# Designing a minibinder against phospholipase C

The target was phospholipase C from Acetobacteraceae, possibly a single domain of it, and the binder was an 82-residue miniprotein.

Target sequence: MTSLFDFAQTNRQWEASLPRTDSYLADTRKSCTLPKPVVPARQTMPKQEAGQRPARALPYVLHANRLSHGALELANEGTQGAVLRIRDGYTARHYTLAAGQRLSVPLEAKAGQPLTVHGPNGFFRAFYGQDLPECRLRYDPAQSSVFLSLLHAGQAPRMLRIEDGYTHARHTVTVPPDAETATSWLLAASDNWYDLAVYDAHDGTLLMQFAGHMENGKPSRTDPHMGR

Starting design: HLELIFVMYEQSLIDTDQELRVGDQVQLTFVLKNGDEKIVDGVVSWKYPHEKGIYQVDFDNPDEQGLDPNDVERVKEVRVRH

Structure prediction before any mutation:
Amino acid sequence: MTSLFDFAQTNRQWEASLPRTDSYLADTRKSCTLPKPVVPARQTMPKQEAGQRPARALPYVLHANRLSHGALELANEGTQGAVLRIRDGYTARHYTLAAGQRLSVPLEAKAGQPLTVHGPNGFFRAFYGQDLPECRLRYDPAQSSVFLSLLHAGQAPRMLRIEDGYTHARHTVTVPPDAETATSWLLAASDNWYDLAVYDAHDGTLLMQFAGHMENGKPSRTDPHMGR
Amino acid sequence: HLELIFVMYEQSLIDTDQELRVGDQVQLTFVLKNGDEKIVDGVVSWKYPHEKGIYQVDFDNPDEQGLDPNDVERVKEVRVRH
């Protein structure tokens, strides 16, 4: 419980004092000590230079799902602690999630500013705007797939276009009012990397983005975009 | 421009105008809360394609390099090694 109290205090001070007082916010974060990960012996990158490279399995299984009531649900279902940075406009907050930890973080809506979440190994979530369908990502490593579950509370169906930046797969999906709709996304061709952008199908507005790497406990390859 | 997004025991995420490529071996110079500097060797392991300038650096031998993320204030410099 110490980390929840400390993070709330630290984030408030950070918002009030930036940008030239980052050291002050970092000092107050000491009470939310990041646990030292338990990792295997140091592994080296492969010797060959040829685009993608083999990569060791990482111990993080992360979630950040924006709830309709302005909260961000964070989870680490992995085996080691991780840090997520949440930026809401020009302010940023850091949350340390221990293995198995879940947190619900209240958010202040800021018009015209995206809510973004950055984490280890390409983990990224972005939420643009105020009237978003609820969208949750679920991993299915056994099928090399992720699922997006969509829920829309409006009076009319909402049509979304979802695209994966790695595979270029596209789905147009209609989300009926008050009915949960799920879509699935195969990741085998992108070595379990995903980059799902959710657009409003009527006007093309980018609403949400879900990017990262799905870990399955086995070695994989580095990001196929390789600094492009 | 160079900003520390976060730091962990084995990796850091940075935002920089410097052009880096996945596979680059780099040195990060961190400024600690006490004002000291700490140099950490690593490799660029990831580049986010939708936000320019965001890179992950995996640290070489993180247990041996002795960086405590809780001591870190900011990152001062990224230098590519060859």

Every structure, and every gain, loss or tie in binding, is a computational estimate rather than a measurement.

The starting design lay with its first strand against the target's strands: binder I5 rested on target R85, while F6 and M8 met target V83 and P120. Binder L13, E51 and I54 gathered around target H118. Further along, binder W46 lay against target W193 and D223, and binder H50 hydrogen-bonded to target D195 and Q209.

Each trial edited the best design so far, called the template, and was compared with it. Edited positions are always the binder's.

## Around target H118 and Y60

Trial 1 combined E3->I, at a strand 1 salt bridge to target R87, with I54->R, at a strand 5 contact with target H118. The variant was predicted to bind far less strongly than the template and could not be placed reliably. Losing the ion pair or crowding H118 with a long, charged side chain might each have been responsible.

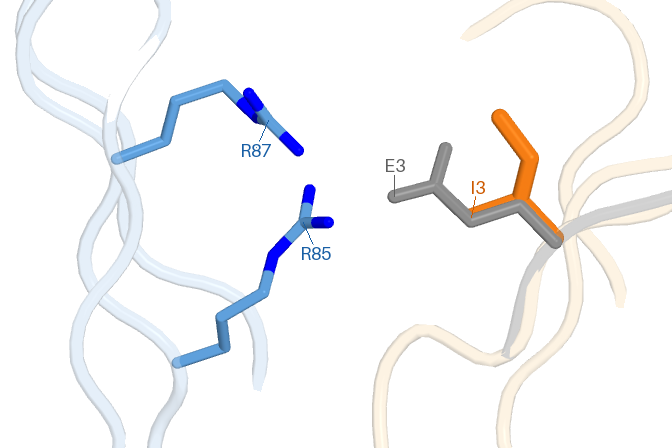
E3->I laid onto the earlier pose near target R85 and R87, with the old side chain gray, the new one orange and target residues blue. In every panel, a dashed line is a polar contact in that particular model; the discussion ignores those that don't recur across predictions.

Trial 2 made L13->I in strand 2 and E51->I in a loop. L13 had leaned on target H118, while E51 had hydrogen-bonded to it and touched target F124. Predicted binding was much weaker, with no dependable pose. Isoleucine cannot make that hydrogen bond, and its branching near the backbone may also have fitted poorly at position 13.

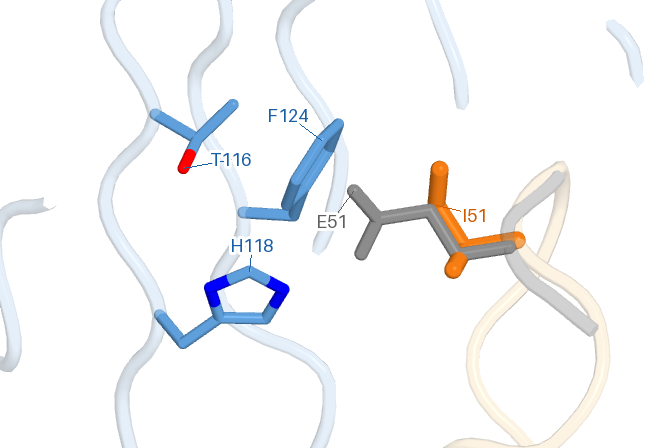
E51->I laid onto the earlier pose beside target T116, H118 and F124.

Trial 3 brought M8->I, S45->T, E51->M and Q56->H. M8 had nestled among target Y60, A82, V83 and P120, and S45, in strand 4, had no steady partner. E51 had bonded to target H118, and Q56, in strand 5, to the backbone of target N121. Carrying these edits, the binder was severely impaired in predicted binding, and its placement was uncertain. Losing the H118 bond again was one plausible cause among several.

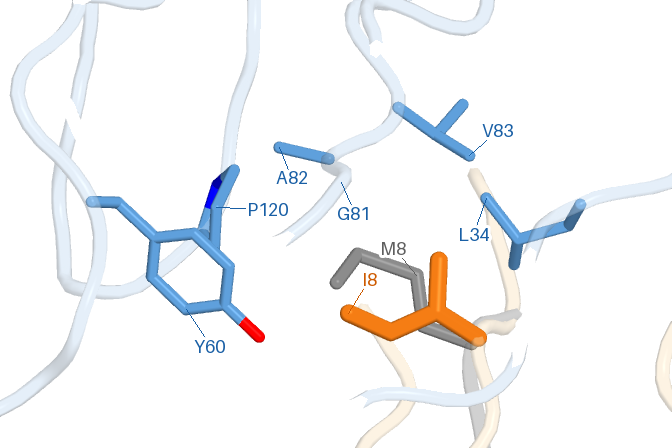
M8->I laid onto the earlier pose among target Y60, A82, V83 and P120.

Trial 4 paired M8->Y, in that same niche, with E10->M, at a loop residue hydrogen-bonded to target Y60. In this variant, the modelled association was far weaker than in the template, and no convincing pose emerged. A rigid ring may not have fitted where flexible methionine did, and methionine at position 10 was a poor partner for a tyrosine hydroxyl.

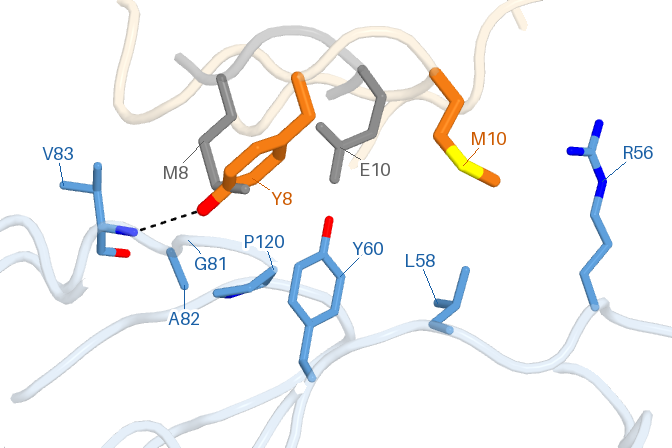
M8->Y and E10->M with target L58, Y60, V83 and P120.

## Strand 4 and the neighbouring loops

Trial 5 tested V43->I in strand 4 and N61->S in a loop, neither previously in steady contact with the target. The result was predicted to be about as tight a binder as the template. I43 reached target R53, while S61 stayed free. As the pose shifted, binder Q11 and Q56 gained bonds to the target backbone but M8 lost target V83, changes that may have offset each other.

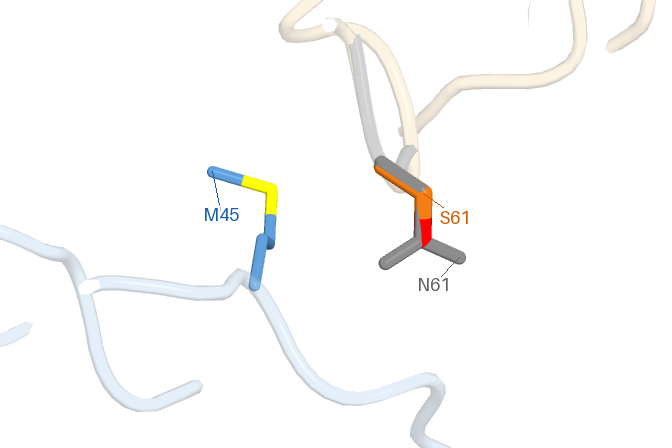
N61->S near target M45, with the old binder laid onto the new pose.

Trial 6 made the loop edits P49->S and N61->Q. P49 had only grazed target D195, and N61 had no lasting contact. The variant seemed, in the model, to bind about as strongly as the template. S49 hydrogen-bonded to target R228 and Q61 found no partner. The new bond apparently added little, perhaps because water competes well for such groups.

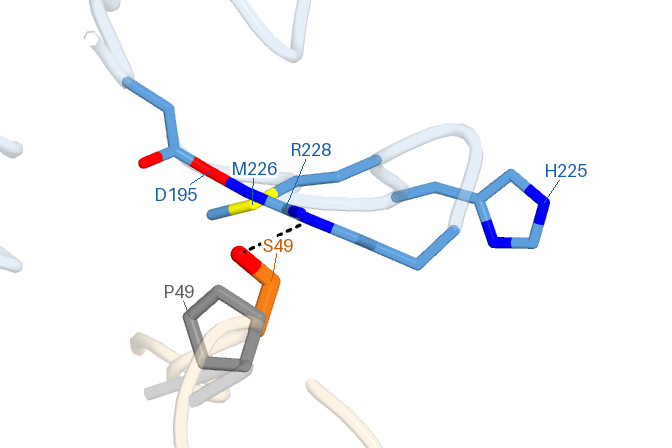
P49->S beside target D195, H225 and R228.

Trial 7 introduced W46->H in strand 4 and D58->N in strand 5. W46 had lain against target G122, W193 and D223, whereas D58 had no steady contact. Computed binding was stronger, and this variant became the template. H46 kept those neighbours and added a hydrogen bond to D223, suggesting that a small polar ring suited the site. However, N58, though still unpartnered, removed a negative charge, and the pose shifted to bring binder S45 against target T222, so the credit could not be assigned.

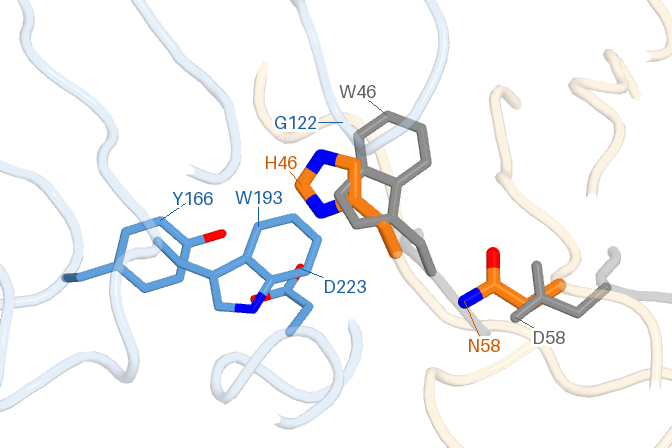
W46->H and D58->N with target G122, W193 and D223.

Trial 8 combined E10->D, D15->E, K38->I and P49->R. E10 had touched target L58 and bonded to target Y60, P49 had skimmed target D195, and the two strand residues, D15 and K38, had no regular partners. With these edits, the binder improved in predicted binding, and all four were carried forward.

R49 formed a salt bridge with target D195 and hydrogen-bonded to target H225 and the G165 backbone. D10 kept the Y60 bond and engaged target R56 through a backbone hydrogen bond, while E15 and I38 made no steady contact. Arginine's reach and charge, which serine had lacked, offered a likely explanation, though no variant isolated it.

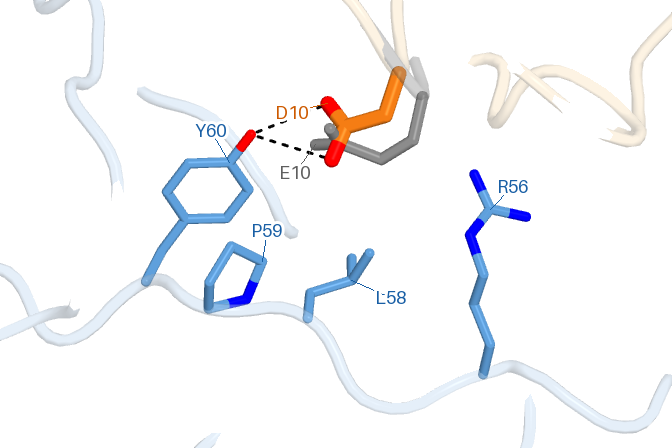
E10->D beside target R56, L58 and Y60.

## Strands 1 and 5 and the loop at position 10

Trial 9 made D10->Q and N58->V. D10 had bonded to target R56 and Y60, and N58 had brushed target L58. The modelled association was weaker than in the template. Q10 bonded to target R56 and Q80 and still touched Y60, but no longer hydrogen-bonded to it. V58 settled against L58. Losing the Y60 bond, or the negative charge near R56, may have outweighed the new contacts.

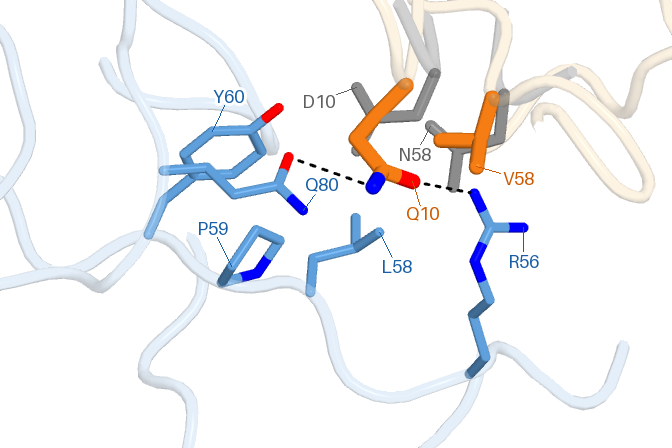
D10->Q and N58->V with target R56, L58, Y60 and Q80.

Trial 10 evaluated F6->L and Q56->Y. F6 had covered target V83, G119 and P120, and Q56 had bonded to the backbone of target N121 and G122. The resulting binder was predicted to be much looser. L6 retained only G119, whereas Y56 spread along target G119 to G122 and made backbone bonds of its own. The lost aromatic cover was a likely cost, although the bulky tyrosine could also have disturbed the fit.

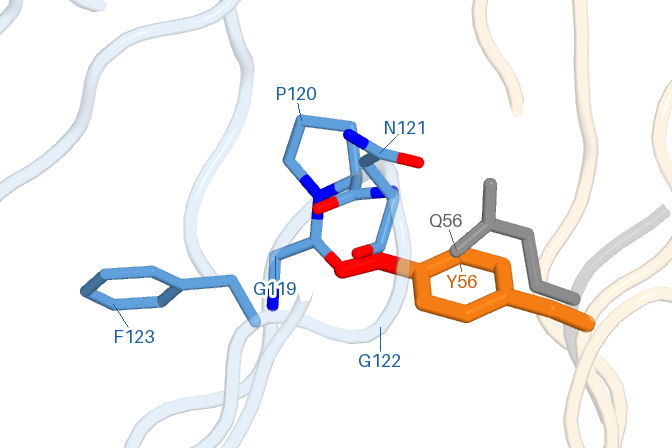
Q56->Y against target G119, P120, N121 and G122.

Trial 11 made F6->Y and M8->D, at the strand 1 residues that shared target V83 and P120. The variant was expected to bind far less strongly than the template, and its position could not be established. Both edits put polar groups against a largely nonpolar patch, where burying aspartate's charge would probably be especially costly.

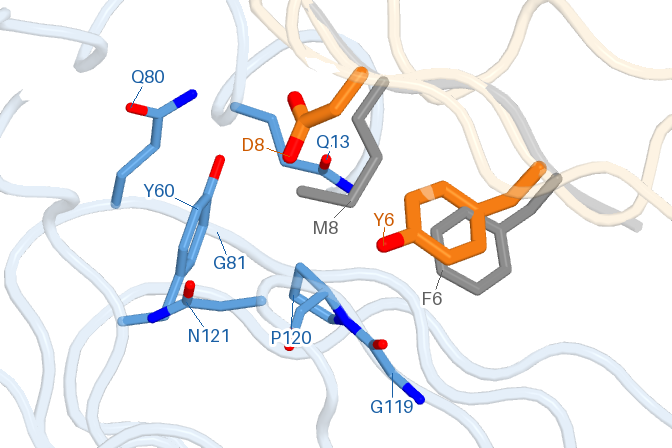
F6->Y and M8->D laid onto the earlier pose near target Y60, G119 and P120.

Trial 12 paired N58->Y, at the light contact with target L58, with D68->N, at a loop position without a steady partner. Predicted binding was essentially the same. Y58 lay against target A55 and L58, and N68 just reached target L25. As in trial 9, extra nonpolar contact at position 58 came with no overall gain.

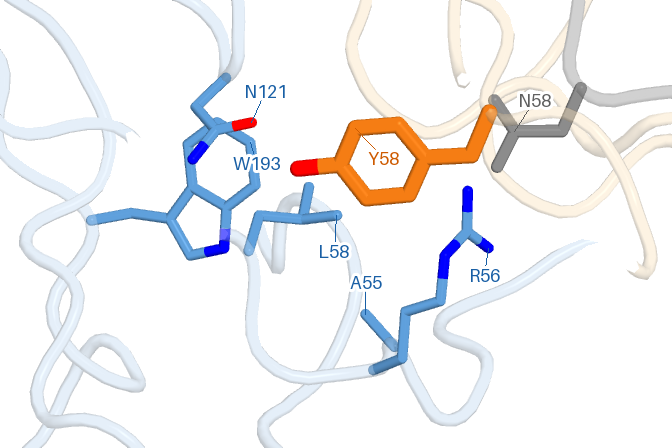
N58->Y near target A55, R56 and L58.

## Positions 45 to 48 and the rim of the interface

Trial 13 combined I5->D, H46->Y, K47->H and Y48->T. I5 had rested on target R85, with a backbone bond to target H94. H46 had bonded to target D223, which K47 grazed. Y48, in a loop, had covered target H118, G122 and F124 and bonded to the G119 backbone. Carrying these edits, the binder was greatly impaired in computed binding.

D5 gained a salt bridge to R85 and H47 met target G227, but T48 kept only a faint touch on H118. Y46 made no hydrogen bond to D223, and binder V22 and S45 also lost their hold on that residue. Disruption around D223 was therefore a plausible cause.

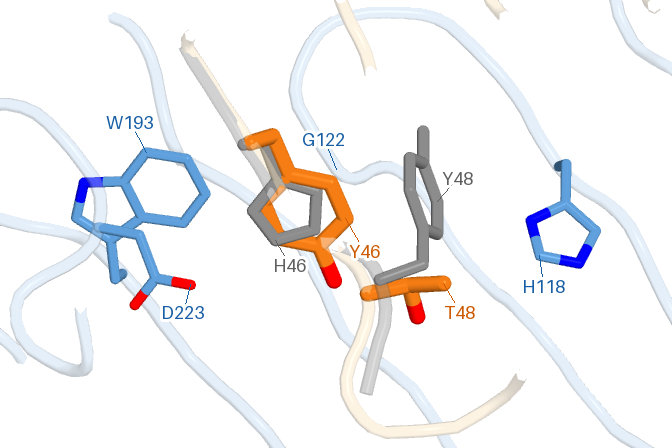
H46->Y and Y48->T near target H118, W193 and D223, with the old binder laid onto the new pose.

Trial 14 made D10->Y, G23->D, S45->G and N70->Q. D10 had bonded to target R56 and Y60, and G23, in strand 3, had made backbone bonds with target G51 and R53. S45 had touched target T222 and paired backbones with D223, while loop residue N70 had skimmed target F7 and T10. The predicted association was weaker than in the template.

D23 formed a salt bridge with R53, but Y10 left Y60 for target R56, L58 and P59. G45 scarcely reached D223, and Q70 had no steady contact. The losses at Y60 and D223 echoed earlier trials and may explain the decline.

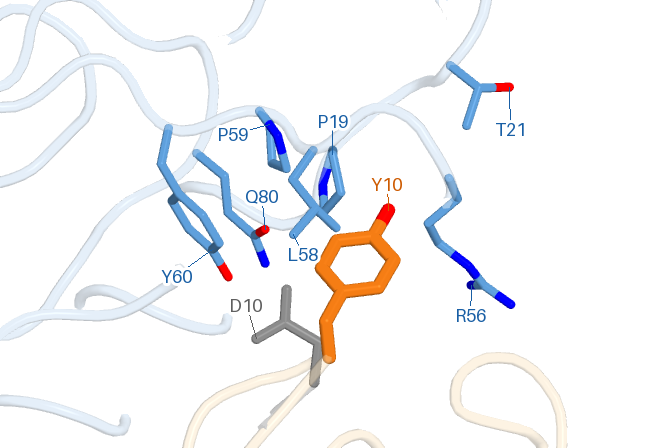
D10->Y near target R56, L58, P59 and Y60.

Trial 15 tested Y48->N, at the ring lying over target H118, G122 and F124, with R74->K, at a strand 6 position lacking steady contact. The result was predicted to be a tighter binder and became the template. N48 only brushed H118 and F124, and K74 remained unpartnered. In the shifted pose, binder F6 gained contact with H118 and E51 with F124. Removing the ring may have let them settle closer, though threonine had also removed it in trial 13, and the contacts did not fully explain the gain.

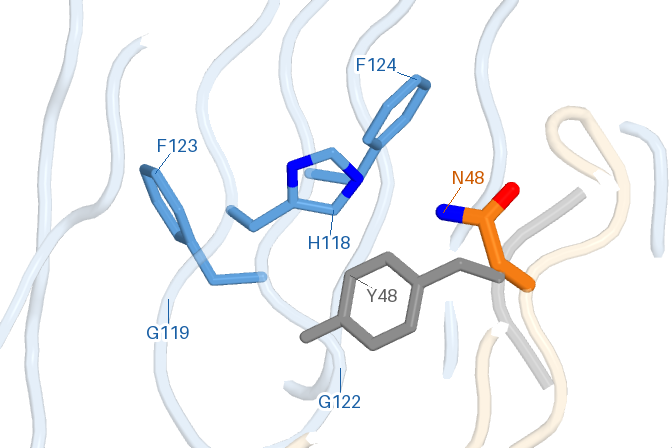
Y48->N beside target H118, G122 and F124.

Trial 16 made Y9->R, at a loop residue grazing target W14, and Q25->E, at a strand 3 residue lying against target R53. The variant seemed, by prediction, to bind about as strongly as the template. R9 had no steady partner, and E25 added a salt bridge to R53. That ion pair may have been too exposed to matter much.

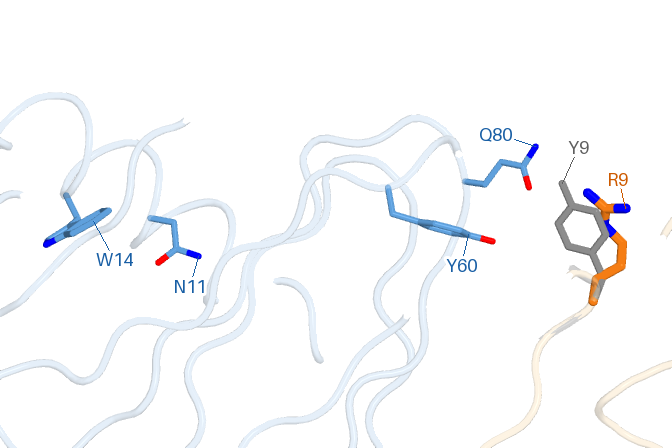
Y9->R near target N11, W14, Y60 and Q80.

## The final design and the target's preferences

The best design came from trial 15 and carried E10->D, D15->E, K38->I, W46->H, Y48->N, P49->R, D58->N and R74->K. It was predicted to bind far better than the starting design, with a confidently modelled interface.

Final design: HLELIFVMYDQSLIETDQELRVGDQVQLTFVLKNGDEIIVDGVVSHKNRHEKGIYQVNFDNPDEQGLDPNDVEKVKEVRVRH

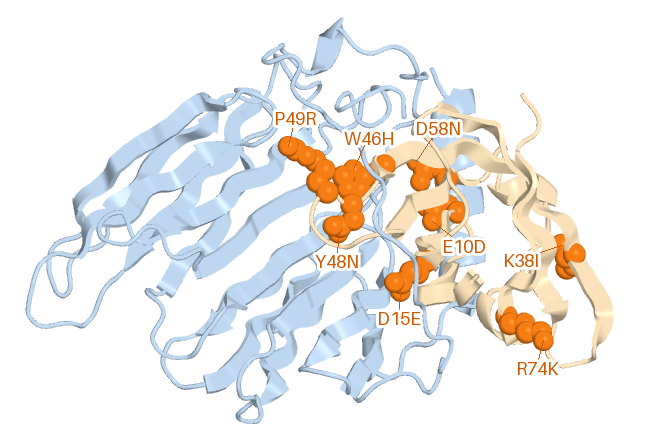
The final complex, with the target pale blue, the binder pale orange and side chains that differ from the start as orange spheres.

Because edits always came in groups, the preferences at single positions remain inferences. The predictions favored nonpolar cover over target V83 and P120, with phenylalanine at binder position 6 and methionine at 8. Around target H118, they favored keeping binder L13, I54 and the hydrogen-bonding E51, with a modest asparagine at 48.

Elsewhere they favored well-placed polar groups: a carboxylate at binder position 10 for target Y60, histidine at 46 and the backbone of S45 for target D223, and arginine at 49 beside the untested H50 for target D195. Binder Q56 was best left bonding to the target backbone around N121 and G122.

New salt bridges to target R53 or R85 and added bulk at binder position 58 came with no predicted gain. The predictions argued most consistently against reshaping binder positions 6 and 8, or giving up the hydrogen bonds to target Y60, H118 and D223.